# Side-chain swaps in a minibinder against a bacterial AraC effector-binding domain

The target is a bacterial AraC effector-binding domain-containing protein.

Target sequence: MKPIQREEFTVRGLSVRTTNRAETQPETAIIPGLWQEFGRVCGNCAEPVRVYGVYSDYDSDIHGEFAVTAALPGDFPHPGAREVTIPAGTYLSFEGSGPCPATVIALWQKVWEYFARGNAPARTYRCDFEEYTGRESVAIFIGITNGKEENA

Starting minibinder sequence: GLMKLILIFILRVIRFYFFTGDATGSFPVRDKDDGETYTVTIQSLKVKPKDDYYKATVKFKLEDEDGDSKDETMILKIKKLKLN

Folding the sequences together gives this model.
Amino acid sequence: MKPIQREEFTVRGLSVRTTNRAETQPETAIIPGLWQEFGRVCGNCAEPVRVYGVYSDYDSDIHGEFAVTAALPGDFPHPGAREVTIPAGTYLSFEGSGPCPATVIALWQKVWEYFARGNAPARTYRCDFEEYTGRESVAIFIGITNGKEENA
Amino acid sequence: GLMKLILIFILRVIRFYFFTGDATGSFPVRDKDDGETYTVTIQSLKVKPKDDYYKATVKFKLEDEDGDSKDETMILKIKKLKLN
Repeated sequence: MKPIQREEFTVRGLSVRTTNRAETQPETAIIPGLWQEFGRVCGNCAEPVRVYGVYSDYDSDIHGEFAVTAALPGDFPHPGAREVTIPAGTYLSFEGSGPCPATVIALWQKVWEYFARGNAPARTYRCDFEEYTGRESVAIFIGITNGKEENA
Repeated sequence: GLMKLILIFILRVIRFYFFTGDATGSFPVRDKDDGETYTVTIQSLKVKPKDDYYKATVKFKLEDEDGDSKDETMILKIKKLKLN
């Protein structure tokens, strides 16, 4: 993983609000249904189109509510589509290649382990996102403050 | 416990099935209560739409650190997202 500066950009897709607690039980989890509806709209996106999973609009931190958006960089032909702005800033990038879902699940485990160490940069909780650039290419970007990565 | 951790994991796998059409693979799951890491191997996933939910039937192999394994089936009701 490494710090990287990203410029502001927008994506369009379907959004829900949830909590990490709600996502631990099938009766309350809504992220799977979000991706089902996303997939239904996109069809089987077989071409090399970038896909985003965006975590934004946090009420607080990992314990509070946040928005999850499944999105494309261009048009998303659905009446419920929303535009989401990924802010410019410093992100810690975690890159992986290999079959999904195993690859992206392993990347999230690395994210959680890294930020549990106590010497990681502070997370902003403004925006974090997954960027899928191919069937076996994915990165996770975690919004961080600039000063903390210098002390790692 | 272990079965709750597997459930959380399978919910994450199902999200990617809906996105990619593929859910196969092997994944470690650490049970903090016994300190053991189990390997969950997704063997099949079938999803059927119903009126108010998607019925997901997941067949997987659960393997402990000693290599002892068993085949399991989990049936889940996945909420449909209602968007206007």

Every structure and binding outcome here comes from computation, and none has been measured.

## The binder's first helix and C-terminal region

Variant 1 swaps Leu7 to Asn in the starting design, which serves as the reference. Leu7 sits in the binder's first helix, against target Pro26. With Asn7 in place, the target is predicted to be engaged about as well as by the reference, and the swap is not kept. Asn7 makes no steady contact, so touching Pro26 from this position seems dispensable.

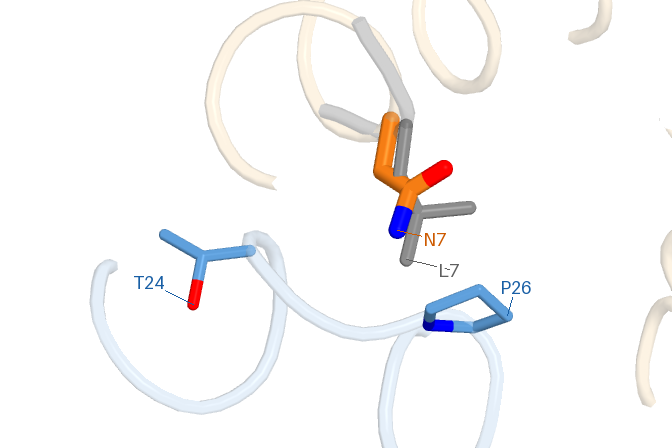
Binder Leu7 to Asn, with the old side chain in gray, the new one in orange, and target Thr24 and Pro26 in blue. These views use one predicted model apiece and draw its polar contacts as dashes; the text counts only contacts that most of the models share.

Variant 2 swaps helix residue Arg15 to Leu. The arginine lies against target Ile31 and Trp35, hydrogen-bonds to Tyr55 and Tyr132, and forms a salt bridge with Glu130. Relative to the reference, this variant is predicted to bind far worse. No reliable complex emerges, probably because leucine offers nonpolar surface but cannot answer the charge of Glu130.

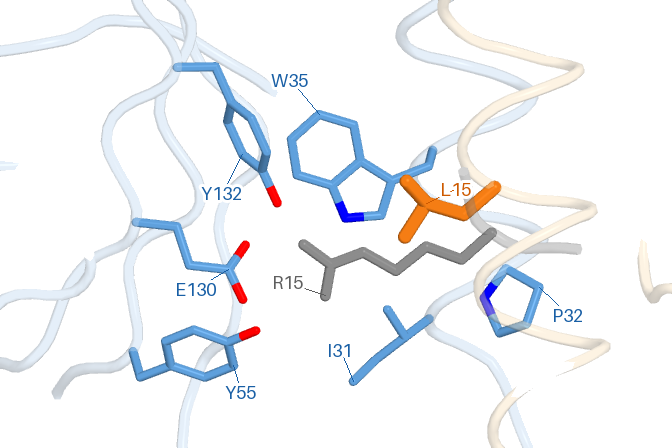
Binder Arg15 to Leu, with target Ile31, Trp35, Tyr55, Glu130 and Tyr132.

Variant 3 swaps Leu81 to Gln in the binder's C-terminal loop, where leucine rests on target Val16, Gly33 and Leu34. Regarding the target, this is a worse predicted binder than the reference. Gln81 meets target Ile30 and Gly33, while binder Leu83 picks up target Leu34 and Glu37. A polar amide is likely a poor match for the greasy patch that leucine covers.

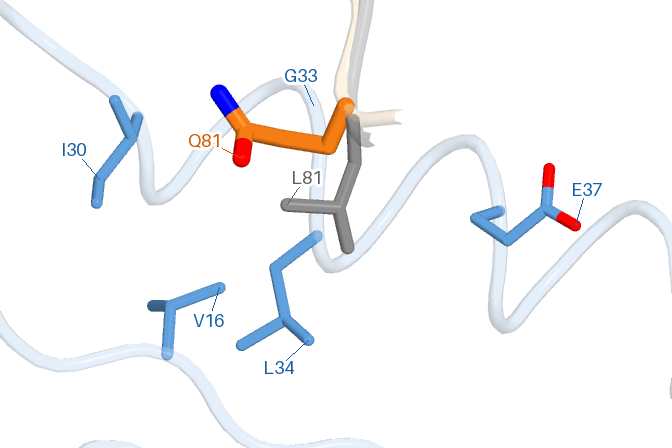
Binder Leu81 to Gln, with target Val16, Ile30, Gly33 and Leu34.

Variant 4 swaps Leu11 to Arg and Ile78 to Leu. Leu11, in the helix, contacts target Gln25 and Pro26, while Ile78, in the fourth strand, grazes target Pro32 and Gly33. The model suggests that the pair leaves affinity far lower than before. The binder cannot be placed with confidence. Either the new charge or the altered branching could be responsible.

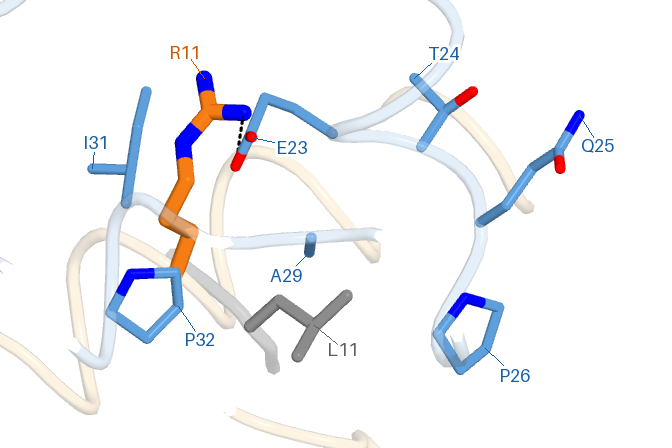
Binder Leu11 to Arg, with target Thr24, Gln25, Pro26 and Pro32.

Variant 5 swaps Lys77 to Arg and Leu81 to Arg. Lys77, in the fourth strand, only brushes target Pro26, and Leu81 covers target Val16, Gly33 and Leu34. Against the target, the pair makes for a worse binder in the prediction. Arg77 stays peripheral, and Arg81 lies along target Leu14, Val16 and Leu34. Helix contacts shift too, with binder Phe19 losing target Trp35. A charge on a nonpolar patch is a plausible cause, though neither swap is isolated.

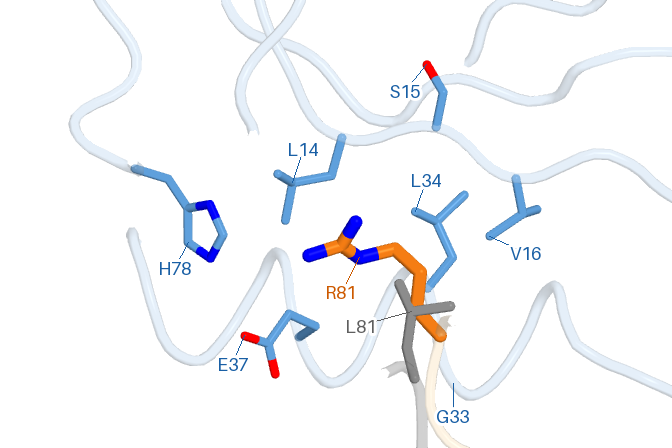
Binder Leu81 to Arg, with target Leu14, Val16, Gly33 and Leu34.

Variant 6 swaps Ile78 to Asp, where the binder lightly meets target Pro32 and Gly33. Should this swap be made, recognition of the target is expected to deteriorate sharply. No dependable pose results. Such faint contacts do not explain so large a loss. Isoleucine may instead support the binder's own fold, as it suits a strand much better than aspartate does.

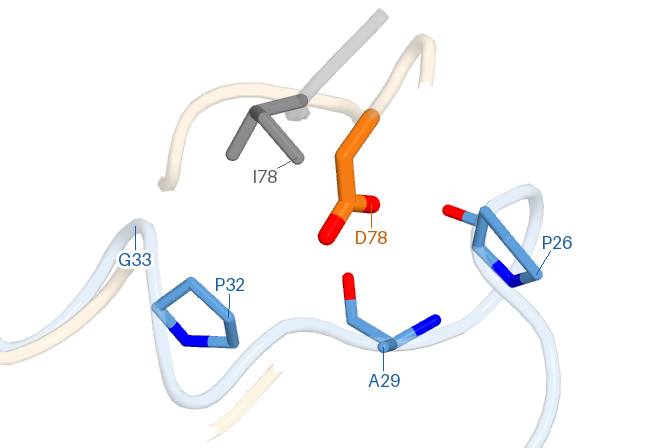
Binder Ile78 to Asp, with target Pro26, Ala29, Pro32 and Gly33.

## The middle of the helix and the flanking contacts

Variant 7, still built on the starting design, swaps Arg12 to Lys. This helix arginine leans on target Ile105 and Trp112. With Lys12 in place, the modelled target is engaged better than by the reference, and this variant becomes the new reference. Lys12 only skims Ile105. Binder Leu81 gains target Glu37, while binder Arg15 and Phe16 lose contact with target Tyr55 and Tyr132, respectively. These contacts do not explain the gain.

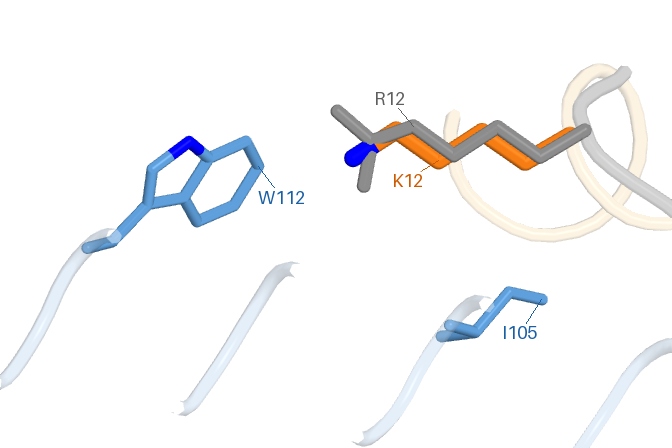
Binder Arg12 to Lys, with target Ile105 and Trp112.

Variant 8 swaps Leu76 to Trp and Leu81 to Gln. Leu76, in the fourth strand, grazes target Pro26, and Leu81 now contacts target Val16, Leu34 and Glu37. Relative to the reference, the pair is predicted to bind far worse. No convincing complex forms. Gln81 is already unfavorable alone in the starting design, and the bulky tryptophan may add to the damage.

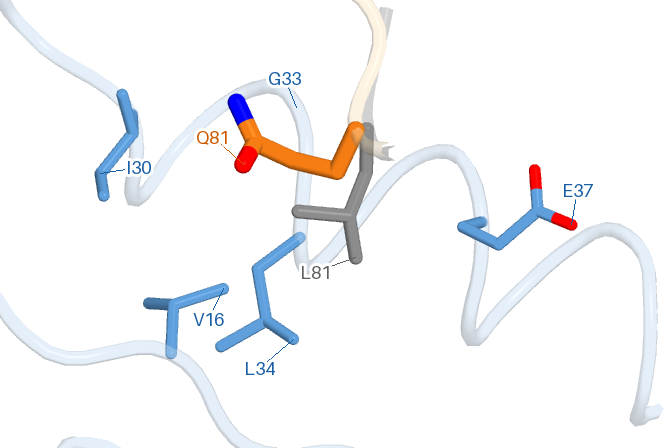
Binder Leu81 to Gln, with target Val16, Leu34 and Glu37.

Variant 9 swaps Arg15 to Tyr. Here the arginine contacts target Ile31, Pro32 and Trp35 and pairs with Glu130. For this target, the tyrosine variant is computed to be a far worse binder than the reference. Tyr15 keeps the nonpolar contacts but loses the salt bridge, and binder Leu11 leaves target Gln25 and Pro26. Filling the space apparently cannot replace the charge.

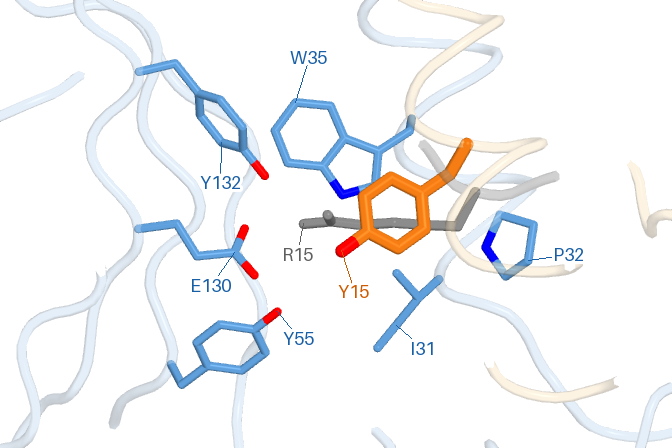
Binder Arg15 to Tyr, with target Ile31, Pro32, Trp35 and Glu130.

## The C-terminal end of the helix

Variant 10 swaps Thr20 to Arg. The threonine only just reaches target Cys100. The model suggests that this swap leaves affinity higher than before, so Arg20 joins Lys12 in the reference. Arg20 hydrogen-bonds to the backbone of target Gly134, and binder Phe16 regains target Tyr132 while losing Ile105. The longer side chain probably helps by reaching a backbone acceptor that threonine cannot.

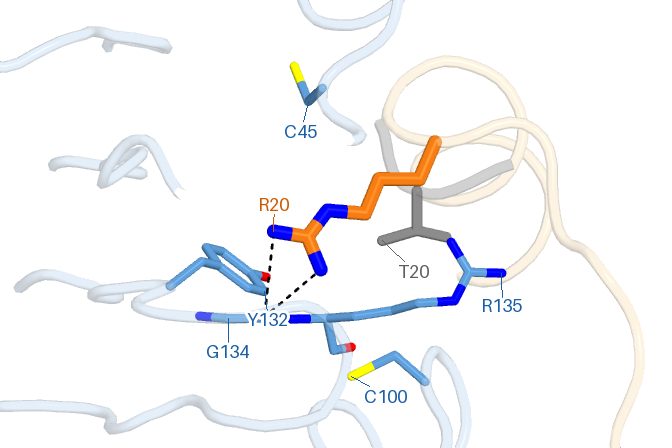
Binder Thr20 to Arg, with target Cys100, Tyr132, Gly134 and Arg135.

Variant 11 swaps Arg15 to Gln and Arg20 to Asn. Arg15 contacts target Ile31, Pro32 and Trp35 and bonds to Glu130 and Tyr132, while Arg20 holds the target's Gly134 backbone. Against the target, the pair makes for a worse predicted binder. Gln15 retains only Trp35, and Asn20 brushes target Arg135. Binder Lys12 now pairs with Glu130, but this seemingly does not make up for the bonds lost with the shorter, neutral side chains.

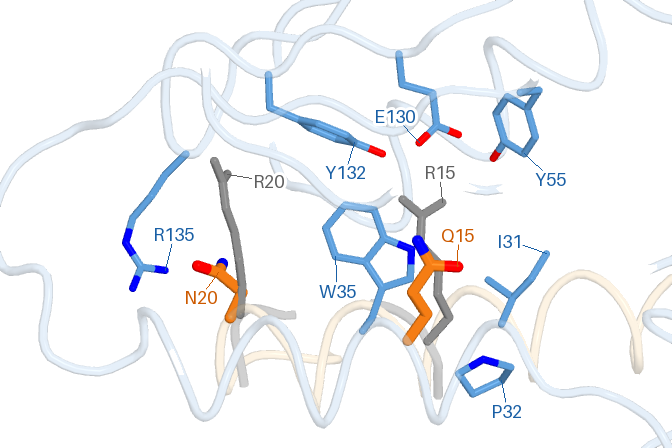
Binder Arg15 to Gln and Arg20 to Asn, with target Trp35, Glu130, Tyr132 and Arg135.

Variant 12 swaps Arg20 to Ile and Asp22 to Glu. Arg20 bonds to target Gly134, and Asp22, in the following loop, skims target Cys100 and Pro101. Should both swaps be made, recognition is expected to deteriorate. Ile20 settles against Cys100, and Glu22 remains as marginal as the aspartate. The lost hydrogen bond is a plausible cause, although the swaps are not tested separately.

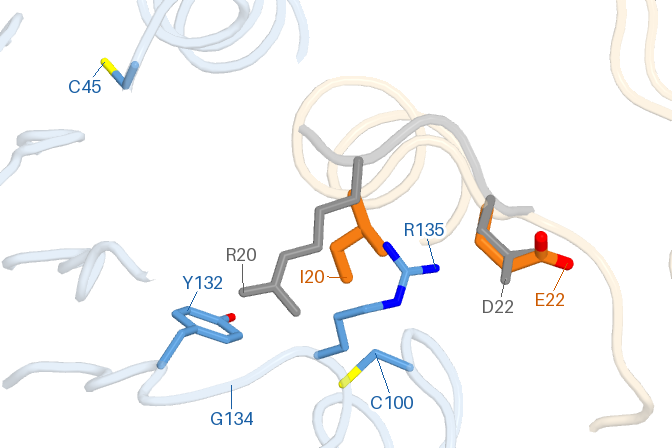
Binder Arg20 to Ile and Asp22 to Glu, with target Cys100, Gly134 and Arg135.

Variant 13 swaps Phe19 to Leu. The ring sits among target Trp35, Phe38, Val51 and Tyr132. With Leu19 in place, predicted engagement of the target is far worse than with the reference. Leucine keeps Trp35 and Phe38 but misses Val51 and Tyr132, and binder Arg20 loses its bond to target Gly134. This largely aromatic pocket appears to need the reach and flat face of the ring.

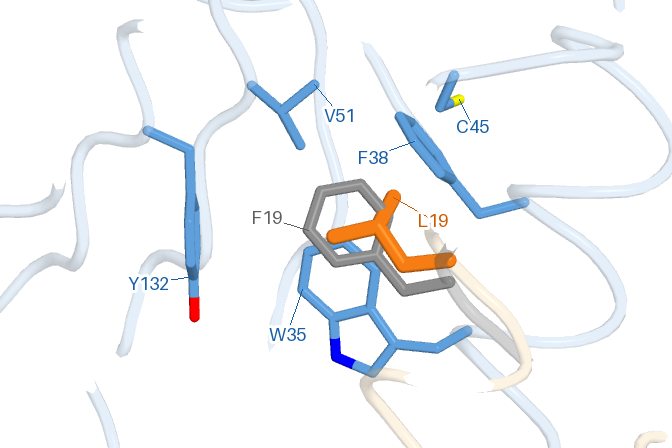
Binder Phe19 to Leu, with target Trp35, Phe38, Val51 and Tyr132.

## Along the helix and its neighboring loop and strands

Variant 14 swaps Phe9 to Arg and Tyr54 to Asn. Phe9, in the helix, touches target Ile105, and Tyr54, in the third strand, touches target Gln36. Relative to the reference, the pair is predicted to bind about the same, and it is not kept. Arg9 still lies against Ile105, and Asn54 hydrogen-bonds to Gln36. Neither position seems to require a ring, though opposing effects could cancel.

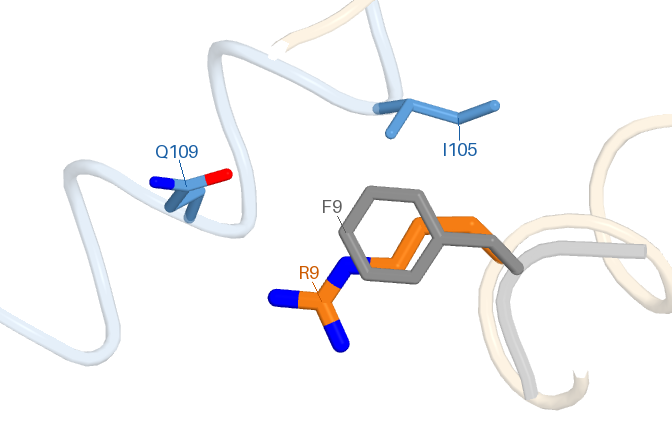
Binder Phe9 to Arg, with target Ile105 and Gln109.

Variant 15 swaps Phe9 to Leu and Thr24 to Ser. Phe9 rests on target Ile105, and the binder's Thr24, in the loop after the helix, grazes target Pro101. Regarding the target, this variant is a better predicted binder than the reference, and both swaps carry forward. Leu9 keeps Ile105, and Ser24 lightly meets target Cys100 and Pro101. The contacts change too little to explain the gain, and neither swap can be credited alone.

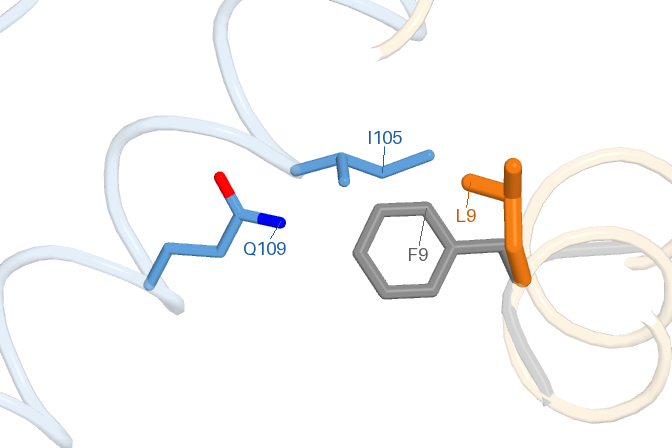
Binder Phe9 to Leu, with target Ile105 and Gln109.

Variant 16 swaps Phe16 to Met and Ala23 to Gly. Phe16, in the helix, contacts target Cys100, Pro101, Val104 and Tyr132, while the binder's loop residue Ala23 brushes Pro101. The model suggests that the pair leaves affinity far lower than before. Met16 loses Pro101 but keeps the rest, and Gly23 stays peripheral. Losing a rigid ring, loosening the loop, or both may account for the drop.

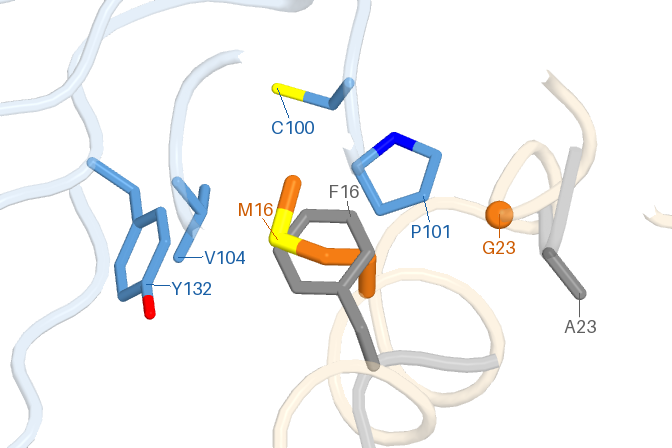
Binder Phe16 to Met and Ala23 to Gly, with target Cys100, Pro101, Val104 and Tyr132.

Variant 17 swaps Arg15 to Gln on its own. The arginine lies against target Ile31, Pro32 and Trp35 and pairs with Glu130. Against the target, this makes for a worse binder in the model. Gln15 preserves the nonpolar contacts without the salt bridge, which again points to the charge. Its polarity may be why it costs less than leucine or tyrosine, though those are tested on earlier references.

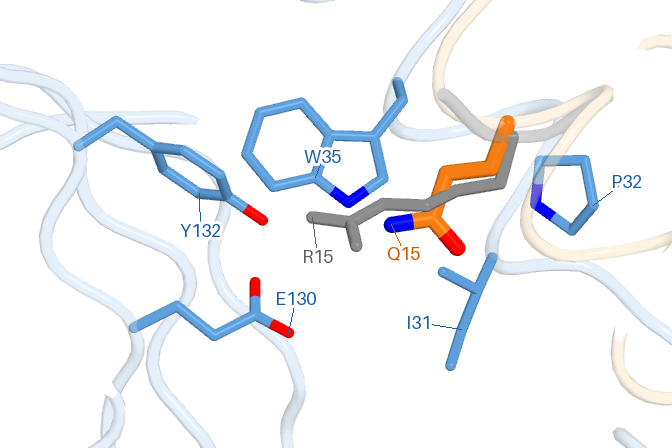
Binder Arg15 to Gln, with target Ile31, Pro32, Trp35 and Glu130.

Variant 18 swaps Leu7 to Gln, where the leucine touches target Pro26. Should this swap be made, recognition is predicted to deteriorate. Gln7 still touches Pro26. Binder Arg15 loses target Pro32 but gains a hydrogen bond to Tyr132, and binder Phe18 loses target Trp35. The helix may sit slightly differently, but the local contacts do not explain why glutamine costs something here when asparagine is tolerated in the starting design.

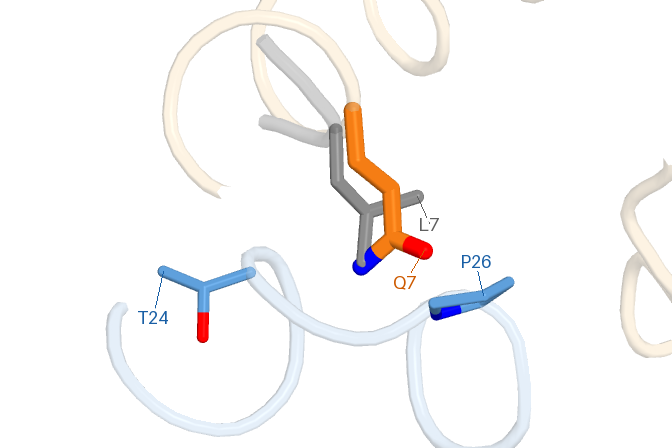
Binder Leu7 to Gln, with target Thr24 and Pro26.

## The whole interface

The best design is variant 15, which carries Phe9 to Leu, Arg12 to Lys, Thr20 to Arg and Thr24 to Ser. It is predicted to bind far better than the starting design, and its interface is modelled with confidence.

Final sequence: GLMKLILILILKVIRFYFFRGDASGSFPVRDKDDGETYTVTIQSLKVKPKDDYYKATVKFKLEDEDGDSKDETMILKIKKLKLN

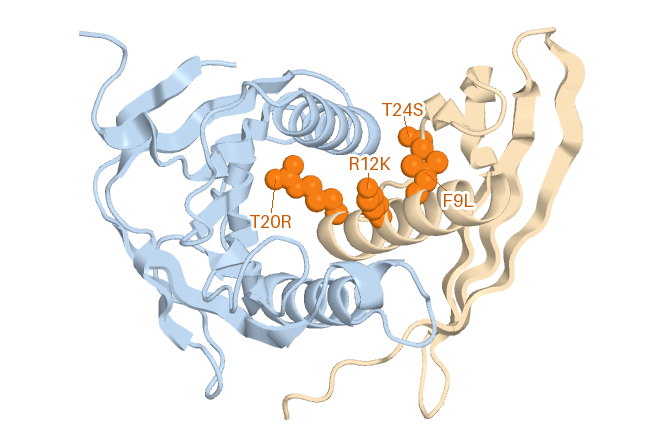
The whole final complex, with the target in pale blue, the binder in pale orange, and the side chains that differ from the start as orange spheres.

The predictions favor an interface carried by the binder's first helix. Position 15 wants arginine, whose stem lies against target Ile31, Pro32 and Trp35 while its charge pairs with Glu130. Position 19 wants phenylalanine, to fill the pocket of target Trp35, Phe38, Val51 and Tyr132. Arginine is favored at position 20, where it reaches the backbone of target Gly134 despite the like charge of target Arg135 nearby. Binder Phe16 and Leu11 also look worth keeping, although the evidence comes only from paired swaps.

Outside the helix, the predictions favor nonpolar side chains at binder Leu81, over target Val16 and Leu34, and at binder Ile78, even though it has little direct contact. There is more freedom beside target Ile105: lysine is preferred to arginine at binder position 12, and leucine at 9 does well together with serine at 24.

The changes to avoid in the binder, according to the predictions, are removing the charge at 15, shrinking the ring at 19 to leucine, placing aspartate at 78, and putting a polar or charged side chain at 81.